Antibody Fv against an Orrella chaperone-type ATPase: substitution notes

The target is an ATPase with chaperone activity from Orrella, possibly a single domain of it. Target sequence: MSDERQILIPQAFLRLYQHPVSGKPIAPRAWLEERHELCEDFSQLLAQQVQAKVLDLGITRDDALERVARGLDADPAPLSLSAQEISWVKSRVAEILYHG

The binder is an antibody Fv, with heavy-chain residues marked H: and light-chain residues marked L:. Residues are numbered sequentially along each chain, not by an antibody scheme. Starting design: VH: DVQLQESGPSLVKPSQTLSLTCSVTGDSIANFVLSWIRKFPGNRLEYMGYVRFTGKTYYNPSLKSRISITRDTSKNQYYLDLNSVTTEDTATYYCANLEFYYWGQGTLVTVSA VL: DIVLTQSPATLSVTPGNSVSLSCRASQSLYSHLHWYQQKSHESPRLLIKAVSESISGIPSRFSGSGSGTDFTLSINSVETEDFGMYFCQQSVQLPYTFGGGTKLEIK

Modelled complex:
Amino acid sequence: MSDERQILIPQAFLRLYQHPVSGKPIAPRAWLEERHELCEDFSQLLAQQVQAKVLDLGITRDDALERVARGLDADPAPLSLSAQEISWVKSRVAEILYHG
Amino acid sequence: DVQLQESGPSLVKPSQTLSLTCSVTGDSIANFVLSWIRKFPGNRLEYMGYVRFTGKTYYNPSLKSRISITRDTSKNQYYLDLNSVTTEDTATYYCANLEFYYWGQGTLVTVSA
Amino acid sequence: DIVLTQSPATLSVTPGNSVSLSCRASQSLYSHLHWYQQKSHESPRLLIKAVSESISGIPSRFSGSGSGTDFTLSINSVETEDFGMYFCQQSVQLPYTFGGGTKLEIK
Repeated sequence: MSDERQILIPQAFLRLYQHPVSGKPIAPRAWLEERHELCEDFSQLLAQQVQAKVLDLGITRDDALERVARGLDADPAPLSLSAQEISWVKSRVAEILYHG
Repeated sequence: DVQLQESGPSLVKPSQTLSLTCSVTGDSIANFVLSWIRKFPGNRLEYMGYVRFTGKTYYNPSLKSRISITRDTSKNQYYLDLNSVTTEDTATYYCANLEFYYWGQGTLVTVSA
Repeated sequence: DIVLTQSPATLSVTPGNSVSLSCRASQSLYSHLHWYQQKSHESPRLLIKAVSESISGIPSRFSGSGSGTDFTLSINSVETEDFGMYFCQQSVQLPYTFGGGTKLEIK
């Protein structure tokens, strides 16, 4: 299960890197694999930060998630992630936190 | 207000190991991927490699296993080790985040007998 | 490795004039080309990412254009604080590589 997730790139992630008119990939497969792994690893980090805020501040998971999401939006220039990747990451963080 | 700062010796003898530290302060997102870059005399820049928060590394093949990049999350520090240096490793060494938006001030390391 | 060739190596300009700096790649970068400025005794500073995307805090006189293998950094109405080194950098393929730089100097 987890190995398949690490090997396979979700279709929603692949669509971030297709030319909007031609549908052609905008980068080599290996680059896409690296971008997906980067975004997945970052999502895991942010999920840990959400959990830490819940514990440290005594706030709800929804409130902590909103604070982390606002932080991503407030300073996107220093991040390696595109706006579409940031949106993907926000969705992925919610999946991690509420999976279950 | 993320800040990166390199530290380490400014002079290293040939055949020894060059060891540098990058200390990071500020937002933990900036610590997600830490890269090392060096600038040779004559303004040539070389990407050396990275370490991710997960511990995954990438090393430029030009450094041929001489390089090791590690981290200590409890100290918020990142380390560069470059083994078996020669005078050709004389350069200013920088640490930077993945998109190279935040850079350290750089530290000049001279390799000389 | 992807080779980035910058030209000219040195560009002398009178403040107030506009200039263009070239970066040519040995293979397609798609849109993964970035520009940096480095002044004497300073660290590089990101000017333009992804060919043409602006960076907060960078003057609007800096702009980027190009695609594929040919890219240009344009500086409209050069100011005295703009003198220094300019580098292009590709992020399409590891290892990331930099161009050899263009030195912008006062005429």

The site on the target combines helices and loops. One helical stretch carries the acids Glu34, Glu37 and Asp41 alongside nonpolar Leu38, Phe42 and Leu45. Nearby are a loop at Ile26, Ala27 and Pro28, the aromatic Trp31, and a patch running from Ala77 through Pro78 and Leu79 to Ser80. In the starting design, the heavy chain covered the acids and the Pro78 patch, while the light chain sat over the Ile26 loop and Trp31.

Every structure here was computed, and the binding calls rest on interface scores from those predicted structures, not on measurements.

Candidate 1. The H:Y50L, H:R52Y, L:Y30D variant was predicted to bind the target far less tightly than the running best, here the starting design, which was kept. In CDR-H2, H:Tyr50 had hydrogen-bonded to target Glu34, and H:Arg52 had formed salt bridges with target Glu34, Glu37 and Asp41 while resting on Leu38. In CDR-L1, L:Tyr30 had covered target Ile26, Ala27 and Pro28. The variant's pose was too uncertain to read new contacts. A likely factor is the loss of arginine's positive charge opposite three acids, though the three substitutions were not separated.

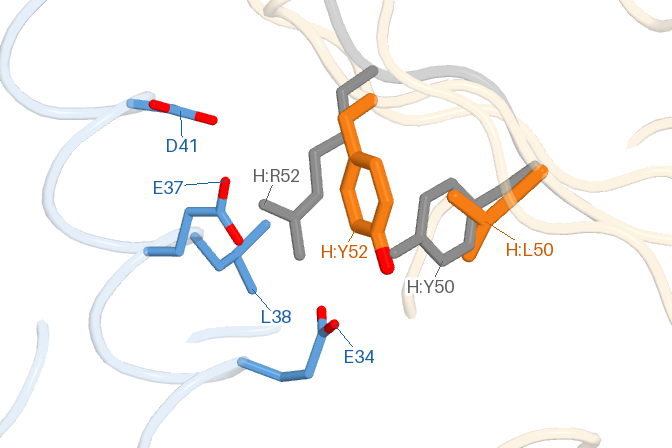
H:R52Y and H:Y50L near target Glu34, Glu37, Leu38 and Asp41, with the variant laid onto the earlier pose; old side chains are gray, new ones orange and target residues blue. Only one of the repeated predictions is pictured each time, with dashes for its possible hydrogen bonds; the text goes by what most predictions agree on, which may be fewer bonds.

Candidate 2. Once H:F32W, H:F53W and L:H32V were adopted, the binder was predicted to bind the target more loosely, so the running best stayed. H:Phe32 (CDR-H1) had packed against target Leu38, Asp41, Phe42 and Leu45, and H:Phe53 (CDR-H2) against Asp41 and Leu45. L:His32 (CDR-L1) had stacked its contacts on target Trp31. No reliable placement emerged for the new side chains. Tryptophan is bulkier than phenylalanine, so crowding is a possible reason, but the contacts cannot confirm it.

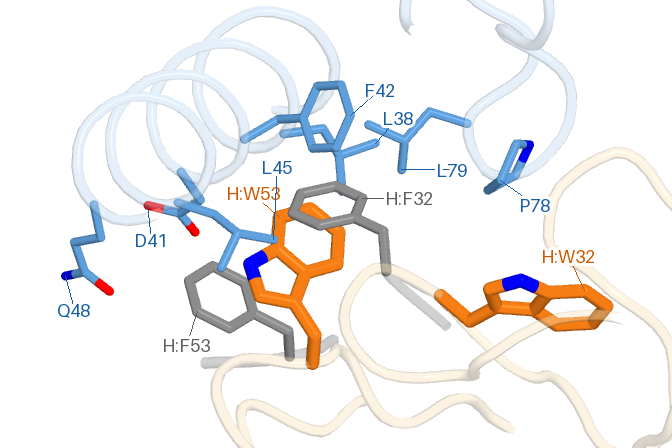
H:F53W and H:F32W near target Leu38, Asp41, Phe42, Leu45, Gln48, Pro78 and Leu79.

Candidate 3. What H:E99Q, H:Y102R and L:K49G produced, where the target was concerned, was much weaker predicted binding; the running best was retained. In CDR-H3, H:Glu99 had lain against target Ser80 and H:Tyr102 against target Pro78. L:Lys49, a framework residue, had only grazed target Leu79. The model did not settle on a dependable pose. Arginine replaces an aromatic ring with a charged chain beside a nonpolar proline, which may have hurt, but the effect cannot be assigned to one position.

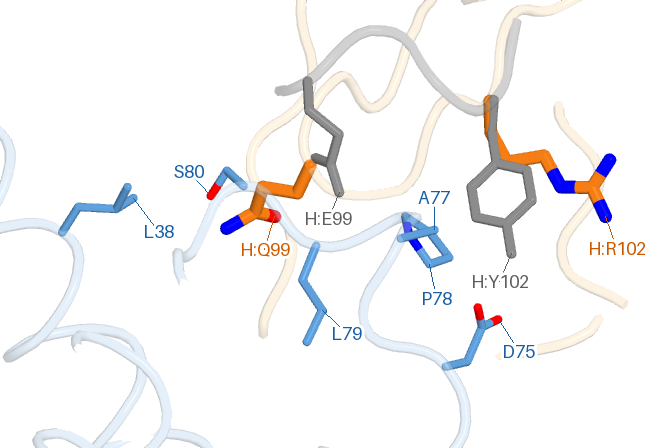
H:E99Q and H:Y102R near target Leu38, Asp75, Ala77, Pro78, Leu79 and Ser80, with the variant laid onto the earlier pose.

Candidate 4. With H:L98G, H:E99N and L:H32F made in this binder, predicted binding to the target went up, and the variant became the running best. H:Leu98 (CDR-H3) had packed on target Leu38 and Ser80; H:Gly98 instead offered a backbone hydrogen bond to Ser80. H:Glu99 had only packed on Ser80, whereas H:Asn99 kept that contact, added a backbone hydrogen bond to Ser80, and used its side chain to bond the backbone of target Ala77. L:Phe32 kept the Trp31 contact of L:His32 and added Ala27. The whole pose shifted, moving H:Phe32 from Leu38 to Pro78, so the gain belongs to the set. Asparagine's neutral, polar side chain plausibly suits this exposed target backbone.

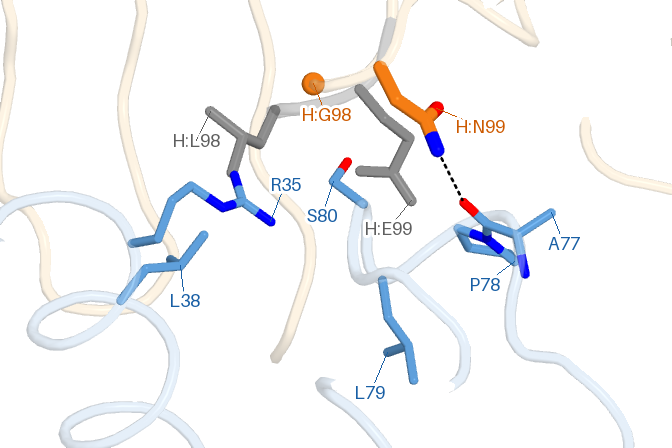
H:E99N and H:L98G near target Arg35, Leu38, Ala77, Pro78, Leu79 and Ser80.

Candidate 5. The H:F32P, L:L29V variant was predicted to bind the target more tightly than the running best, and replaced it. H:Phe32 had touched target Pro78; H:Pro32 packed on Phe42 and Leu79 instead. Its neighbor H:Val33 gained target Leu38, while H:Asn31 lost Phe42 and H:Phe53 lost Leu38. L:29 in CDR-L1 had no steady target contact before or after. The gain therefore probably came through H:32, where a compact nonpolar residue appears to fit, although the pair was not split.

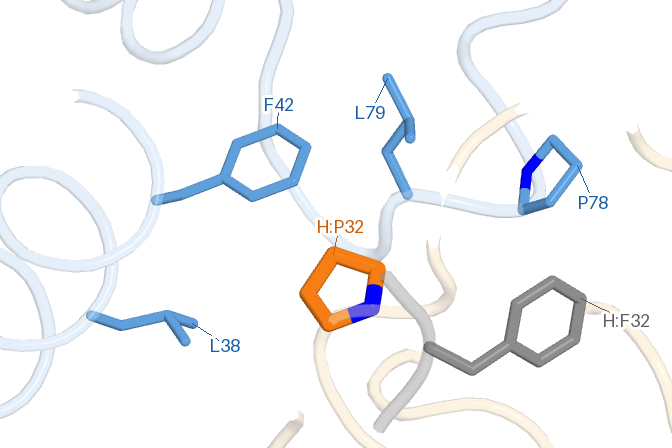
H:F32P near target Leu38, Phe42, Pro78 and Leu79.

Candidate 6. Once H:P32L and L:Y30M were adopted, the binder was predicted to bind the target much more loosely, and the running best stood. H:Pro32 had packed on target Phe42 and Leu79, and L:Tyr30 on Ile26, Ala27 and Pro28. The new pose was not trustworthy enough to show what replaced these contacts. Leucine is nonpolar too, so hydrophobicity alone does not explain the result at H:32; the loss of tyrosine's aromatic ring at L:30 may also have contributed.

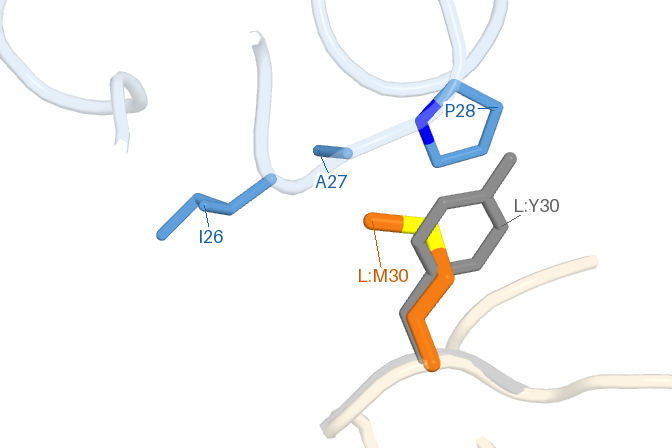
L:Y30M near target Ile26, Ala27 and Pro28, with the variant laid onto the earlier pose.

Candidate 7. What H:F53N and L:F32W produced, where the target was concerned, was weaker predicted binding, and the running best did not change. H:Phe53 had packed on target Asp41, Phe42 and Leu45; H:Asn53 kept only Leu45. L:Trp32 held on to Trp31, exchanged Ala27 for Tyr17, and gained a side-chain hydrogen bond to the backbone of Ile26. H:Arg52 gained a salt bridge with Asp41, but H:Lys56 lost one with Glu34. Asparagine is smaller and more polar than phenylalanine, a plausible reason for the lost packing at H:53.

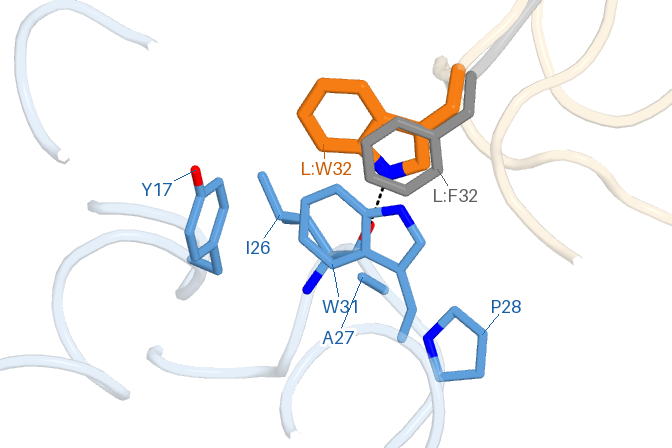
L:F32W near target Tyr17, Ile26, Ala27, Pro28 and Trp31.

Candidate 8. With H:N31I and L:V51A made in this binder, predicted binding to the target went up by a large margin, and the variant became the running best. H:Asn31 (CDR-H1) had no steady target contact, whereas H:Ile31 packed on target Pro78. L:51 in CDR-L2 made no steady contact either way. The likeliest reason is that a nonpolar side chain suits the proline better than an amide does, although L:V51A was never tested apart.

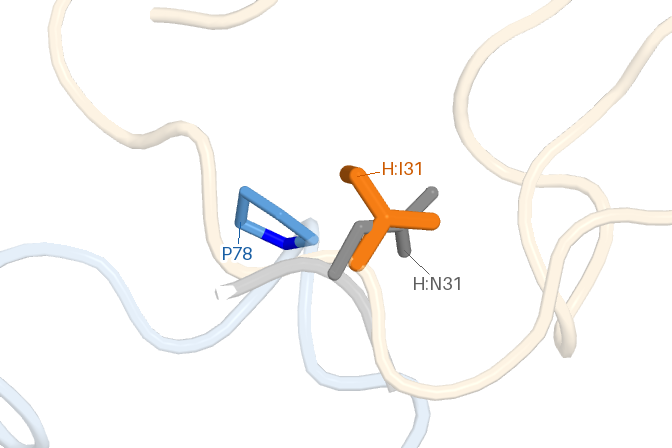
H:N31I near target Pro78.

Candidate 9. The H:N99K, L:Y30F variant was predicted to bind the target far less tightly than the running best, which was kept. H:Asn99 had made its backbone hydrogen bond to target Ser80; H:Lys99 lost it, packed on Ser80 and Leu81, and brought its positive charge close to target Arg35. L:Phe30 kept all of tyrosine's contacts with Ile26, Ala27 and Pro28. Repulsion between like charges at H:99 is therefore the likelier reason, though losing the tyrosine hydroxyl cannot be excluded.

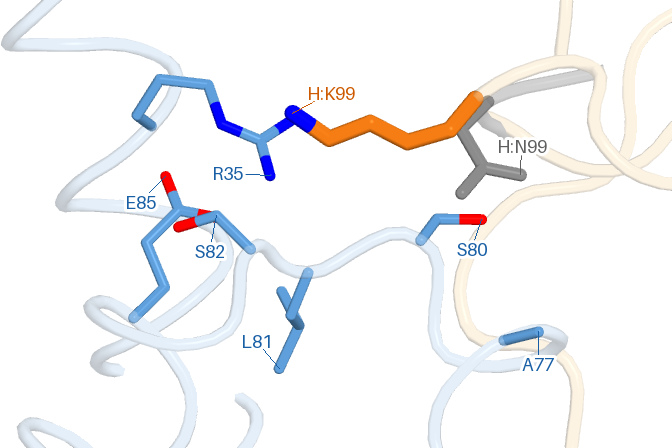
H:N99K near target Arg35, Ala77, Ser80, Leu81, Ser82 and Glu85.

Candidate 10. Once H:G98S, H:Y102F and L:S91I were adopted, the binder was predicted to bind the target much more loosely, leaving the running best in place. H:Ser98 still hydrogen-bonded to target Ser80, but no longer through its backbone. H:Phe102 kept Pro78 and lost Ala77. In CDR-L3, L:Ser91 had given a backbone hydrogen bond to target Trp31, and L:Ile91 merely brushed that residue. H:Asn97 also lost its bond to the Ala77 backbone. The loss of several polar contacts fits the drop, but no single substitution can be blamed.

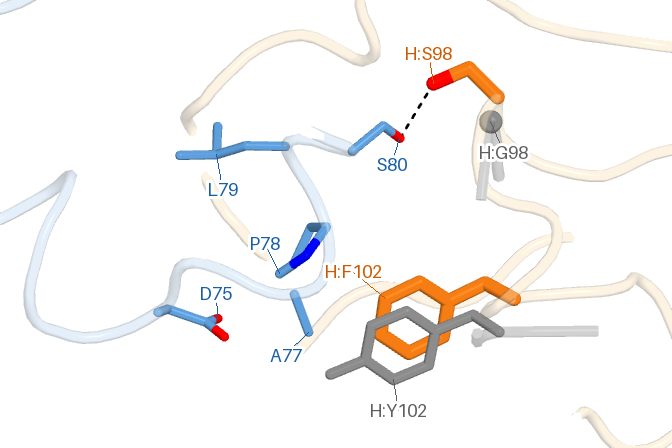
H:Y102F and H:G98S near target Asp75, Ala77, Pro78, Leu79 and Ser80.

Candidate 11. What H:S28Y and H:I29L produced, where the target was concerned, was tighter predicted binding, and the variant became the running best. Both positions lie in CDR-H1. H:Ser28 had scarcely met target Asp75 and Pro78, while H:Tyr28 packed on Pro78. H:Ile29 had no steady contact, while H:Leu29 reached Leu72. H:Ala30 also gained Phe42. Added nonpolar and aromatic contact is a reasonable explanation, shared between the two substitutions.

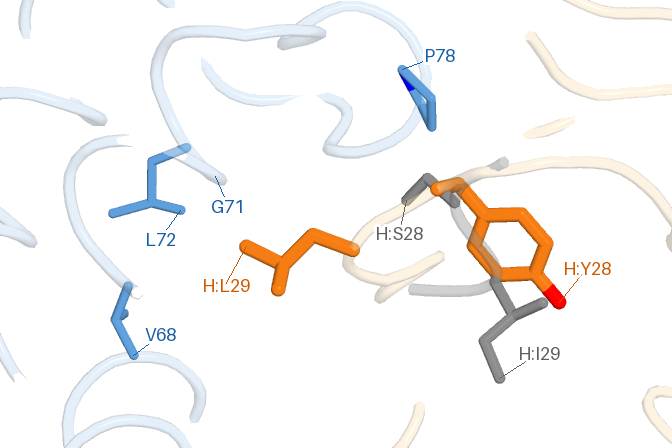
H:I29L and H:S28Y near target Val68, Gly71, Leu72 and Pro78, with the old binder laid onto the new pose.

Candidate 12. With H:N99V and H:Y102N made in this binder, predicted binding to the target went down, and the running best remained. H:Asn99 had bonded to the Ala77 backbone and to Ser80; H:Val99 hardly met Ser80. H:Tyr102 had packed on Ala77 and Pro78, and H:Asn102 was left with a faint contact to Pro78. H:Val2 and H:Tyr28 also came away from Pro78. Valine's side chain cannot hydrogen-bond, which may explain part of the loss.

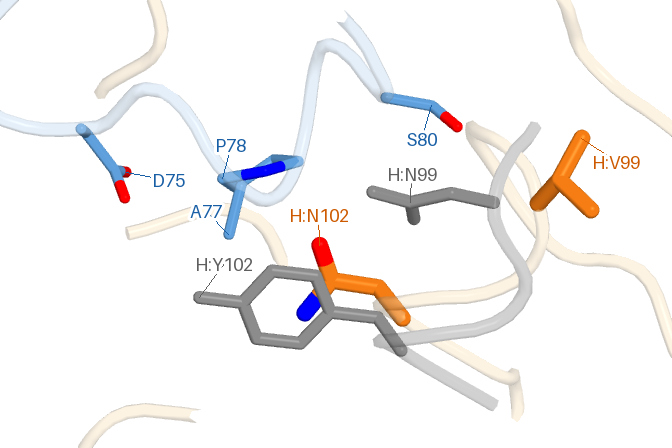
H:N99V and H:Y102N near target Asp75, Ala77, Pro78 and Ser80.

Candidate 13. The H:Y50F, H:F53Y variant was predicted to bind the target less tightly than the running best, which held its place. H:Phe50 lacked the hydroxyl of H:Tyr50 and lost the hydrogen bond to target Glu34. H:Tyr53 kept phenylalanine's packing on Asp41, Phe42 and Leu45 and added hydrogen bonds to the backbone of Asp41 and Phe42. The lost polar contact with Glu34 is the clearer suspect, but the pair was not separated.

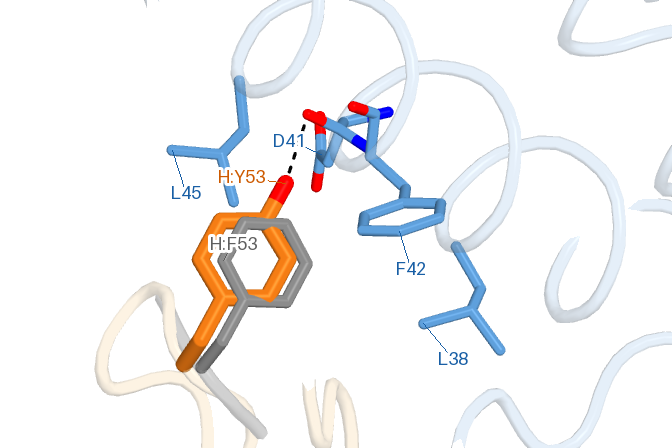
H:F53Y near target Leu38, Asp41, Phe42 and Leu45.

Candidate 14. Once H:R52Y and H:N99G were adopted, the binder was predicted to bind the target much more loosely, and the running best was unchanged. H:Arg52 had bridged target Glu34 and Glu37; H:Tyr52 kept Leu38 and managed a hydrogen bond to Glu34, but carried no charge. H:Gly99 retained the backbone bond to Ser80 and lost the side-chain bond to the Ala77 backbone. The missing positive charge beside two acids probably mattered, with H:N99G a possible contributor.

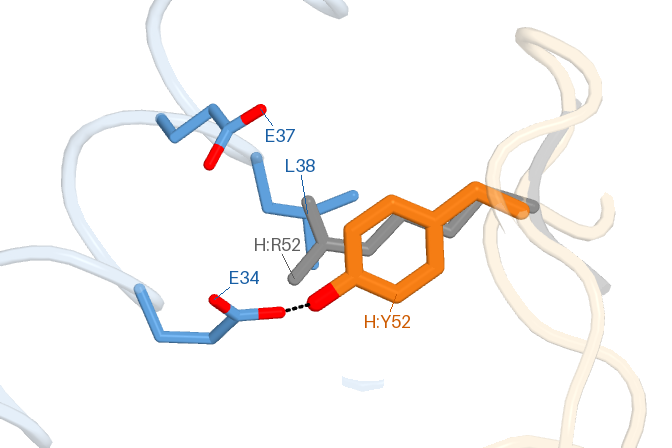
H:R52Y near target Glu34, Glu37 and Leu38.

Candidate 15. What H:G98N and L:F32L produced, where the target was concerned, was much weaker predicted binding, so the running best was kept. H:Asn98 packed on target Leu38 and lost glycine's backbone bond to Ser80. L:Leu32 kept Trp31 but not Ala27. The pose shifted: H:Val2 and H:Tyr28 left Pro78, and H:Leu29 left Leu72, even as H:Arg52 gained a salt bridge with Asp41. Leucine lacks phenylalanine's aromatic ring, one possible reason, but the shift blurs the cause.

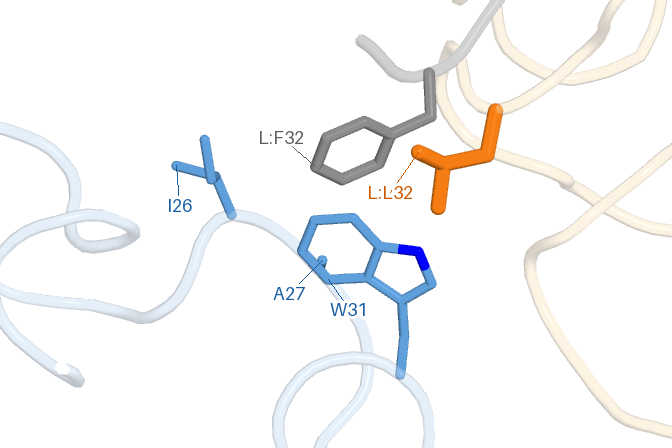
L:F32L near target Ile26, Ala27 and Trp31.

Candidate 16. With H:I31E and H:N99T made in this binder, predicted binding to the target went down sharply, and the running best stayed. H:Ile31 had packed on target Pro78; H:Glu31 made only marginal contact with Pro78 and Ser80. H:Thr99 still packed on Ser80 but lost both the backbone bond there and the side-chain bond to Ala77. H:Tyr28 left Pro78 and H:Ala30 left Phe42. A charged side chain is a poor match for a nonpolar proline, which may account for part of the drop.

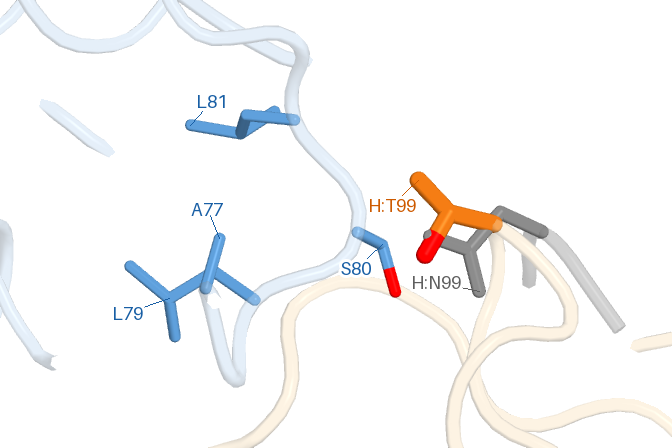
H:N99T near target Ala77, Leu79, Ser80 and Leu81.

The overall best was candidate 11, predicted to bind far better than the starting design. Final sequence: VH: DVQLQESGPSLVKPSQTLSLTCSVTGDYLAIPVLSWIRKFPGNRLEYMGYVRFTGKTYYNPSLKSRISITRDTSKNQYYLDLNSVTTEDTATYYCANGNFYYWGQGTLVTVSA VL: DIVLTQSPATLSVTPGNSVSLSCRASQSVYSFLHWYQQKSHESPRLLIKAASESISGIPSRFSGSGSGTDFTLSINSVETEDFGMYFCQQSVQLPYTFGGGTKLEIK

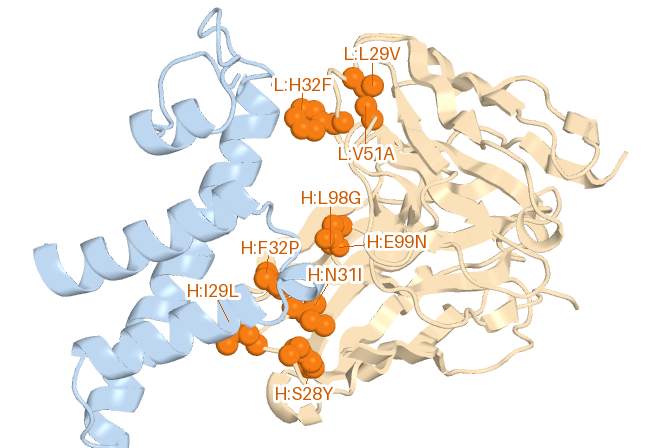
The whole final complex, with the target in pale blue, the binder in pale orange, and the side chains that differ from the start as orange spheres.

What this target wants from a binder

The predictions favor a heavy chain that matches two different surfaces. Facing target Glu34 and Glu37, they favor positive charge at H:52: both variants with tyrosine there fell far behind, although each carried other substitutions. H:Lys56 adds charge to the same region, and H:Tyr50 a hydrogen bond to Glu34. Phenylalanine at H:53 outlasted tryptophan, asparagine and tyrosine, always in combined variants.

Around Pro78, Phe42, Leu72 and Leu79, the predictions favor nonpolar or aromatic CDR-H1 side chains: tyrosine at H:28, leucine at H:29, isoleucine at H:31 and proline at H:32. Shape seems to matter as well, since leucine at H:32 accompanied a large loss.

Along Ala77 to Ser80, they favor glycine at H:98, asparagine at H:99 and tyrosine at H:102. Lysine at H:99 is best avoided near target Arg35; valine, glycine and threonine there also accompanied losses. On the light chain, tyrosine at L:30 and phenylalanine at L:32 look best over the Ile26 loop and Trp31, with L:Ser91 supplying a backbone bond to Trp31. Because substitutions were made together, these preferences are firmer as a pattern than as verdicts on single residues.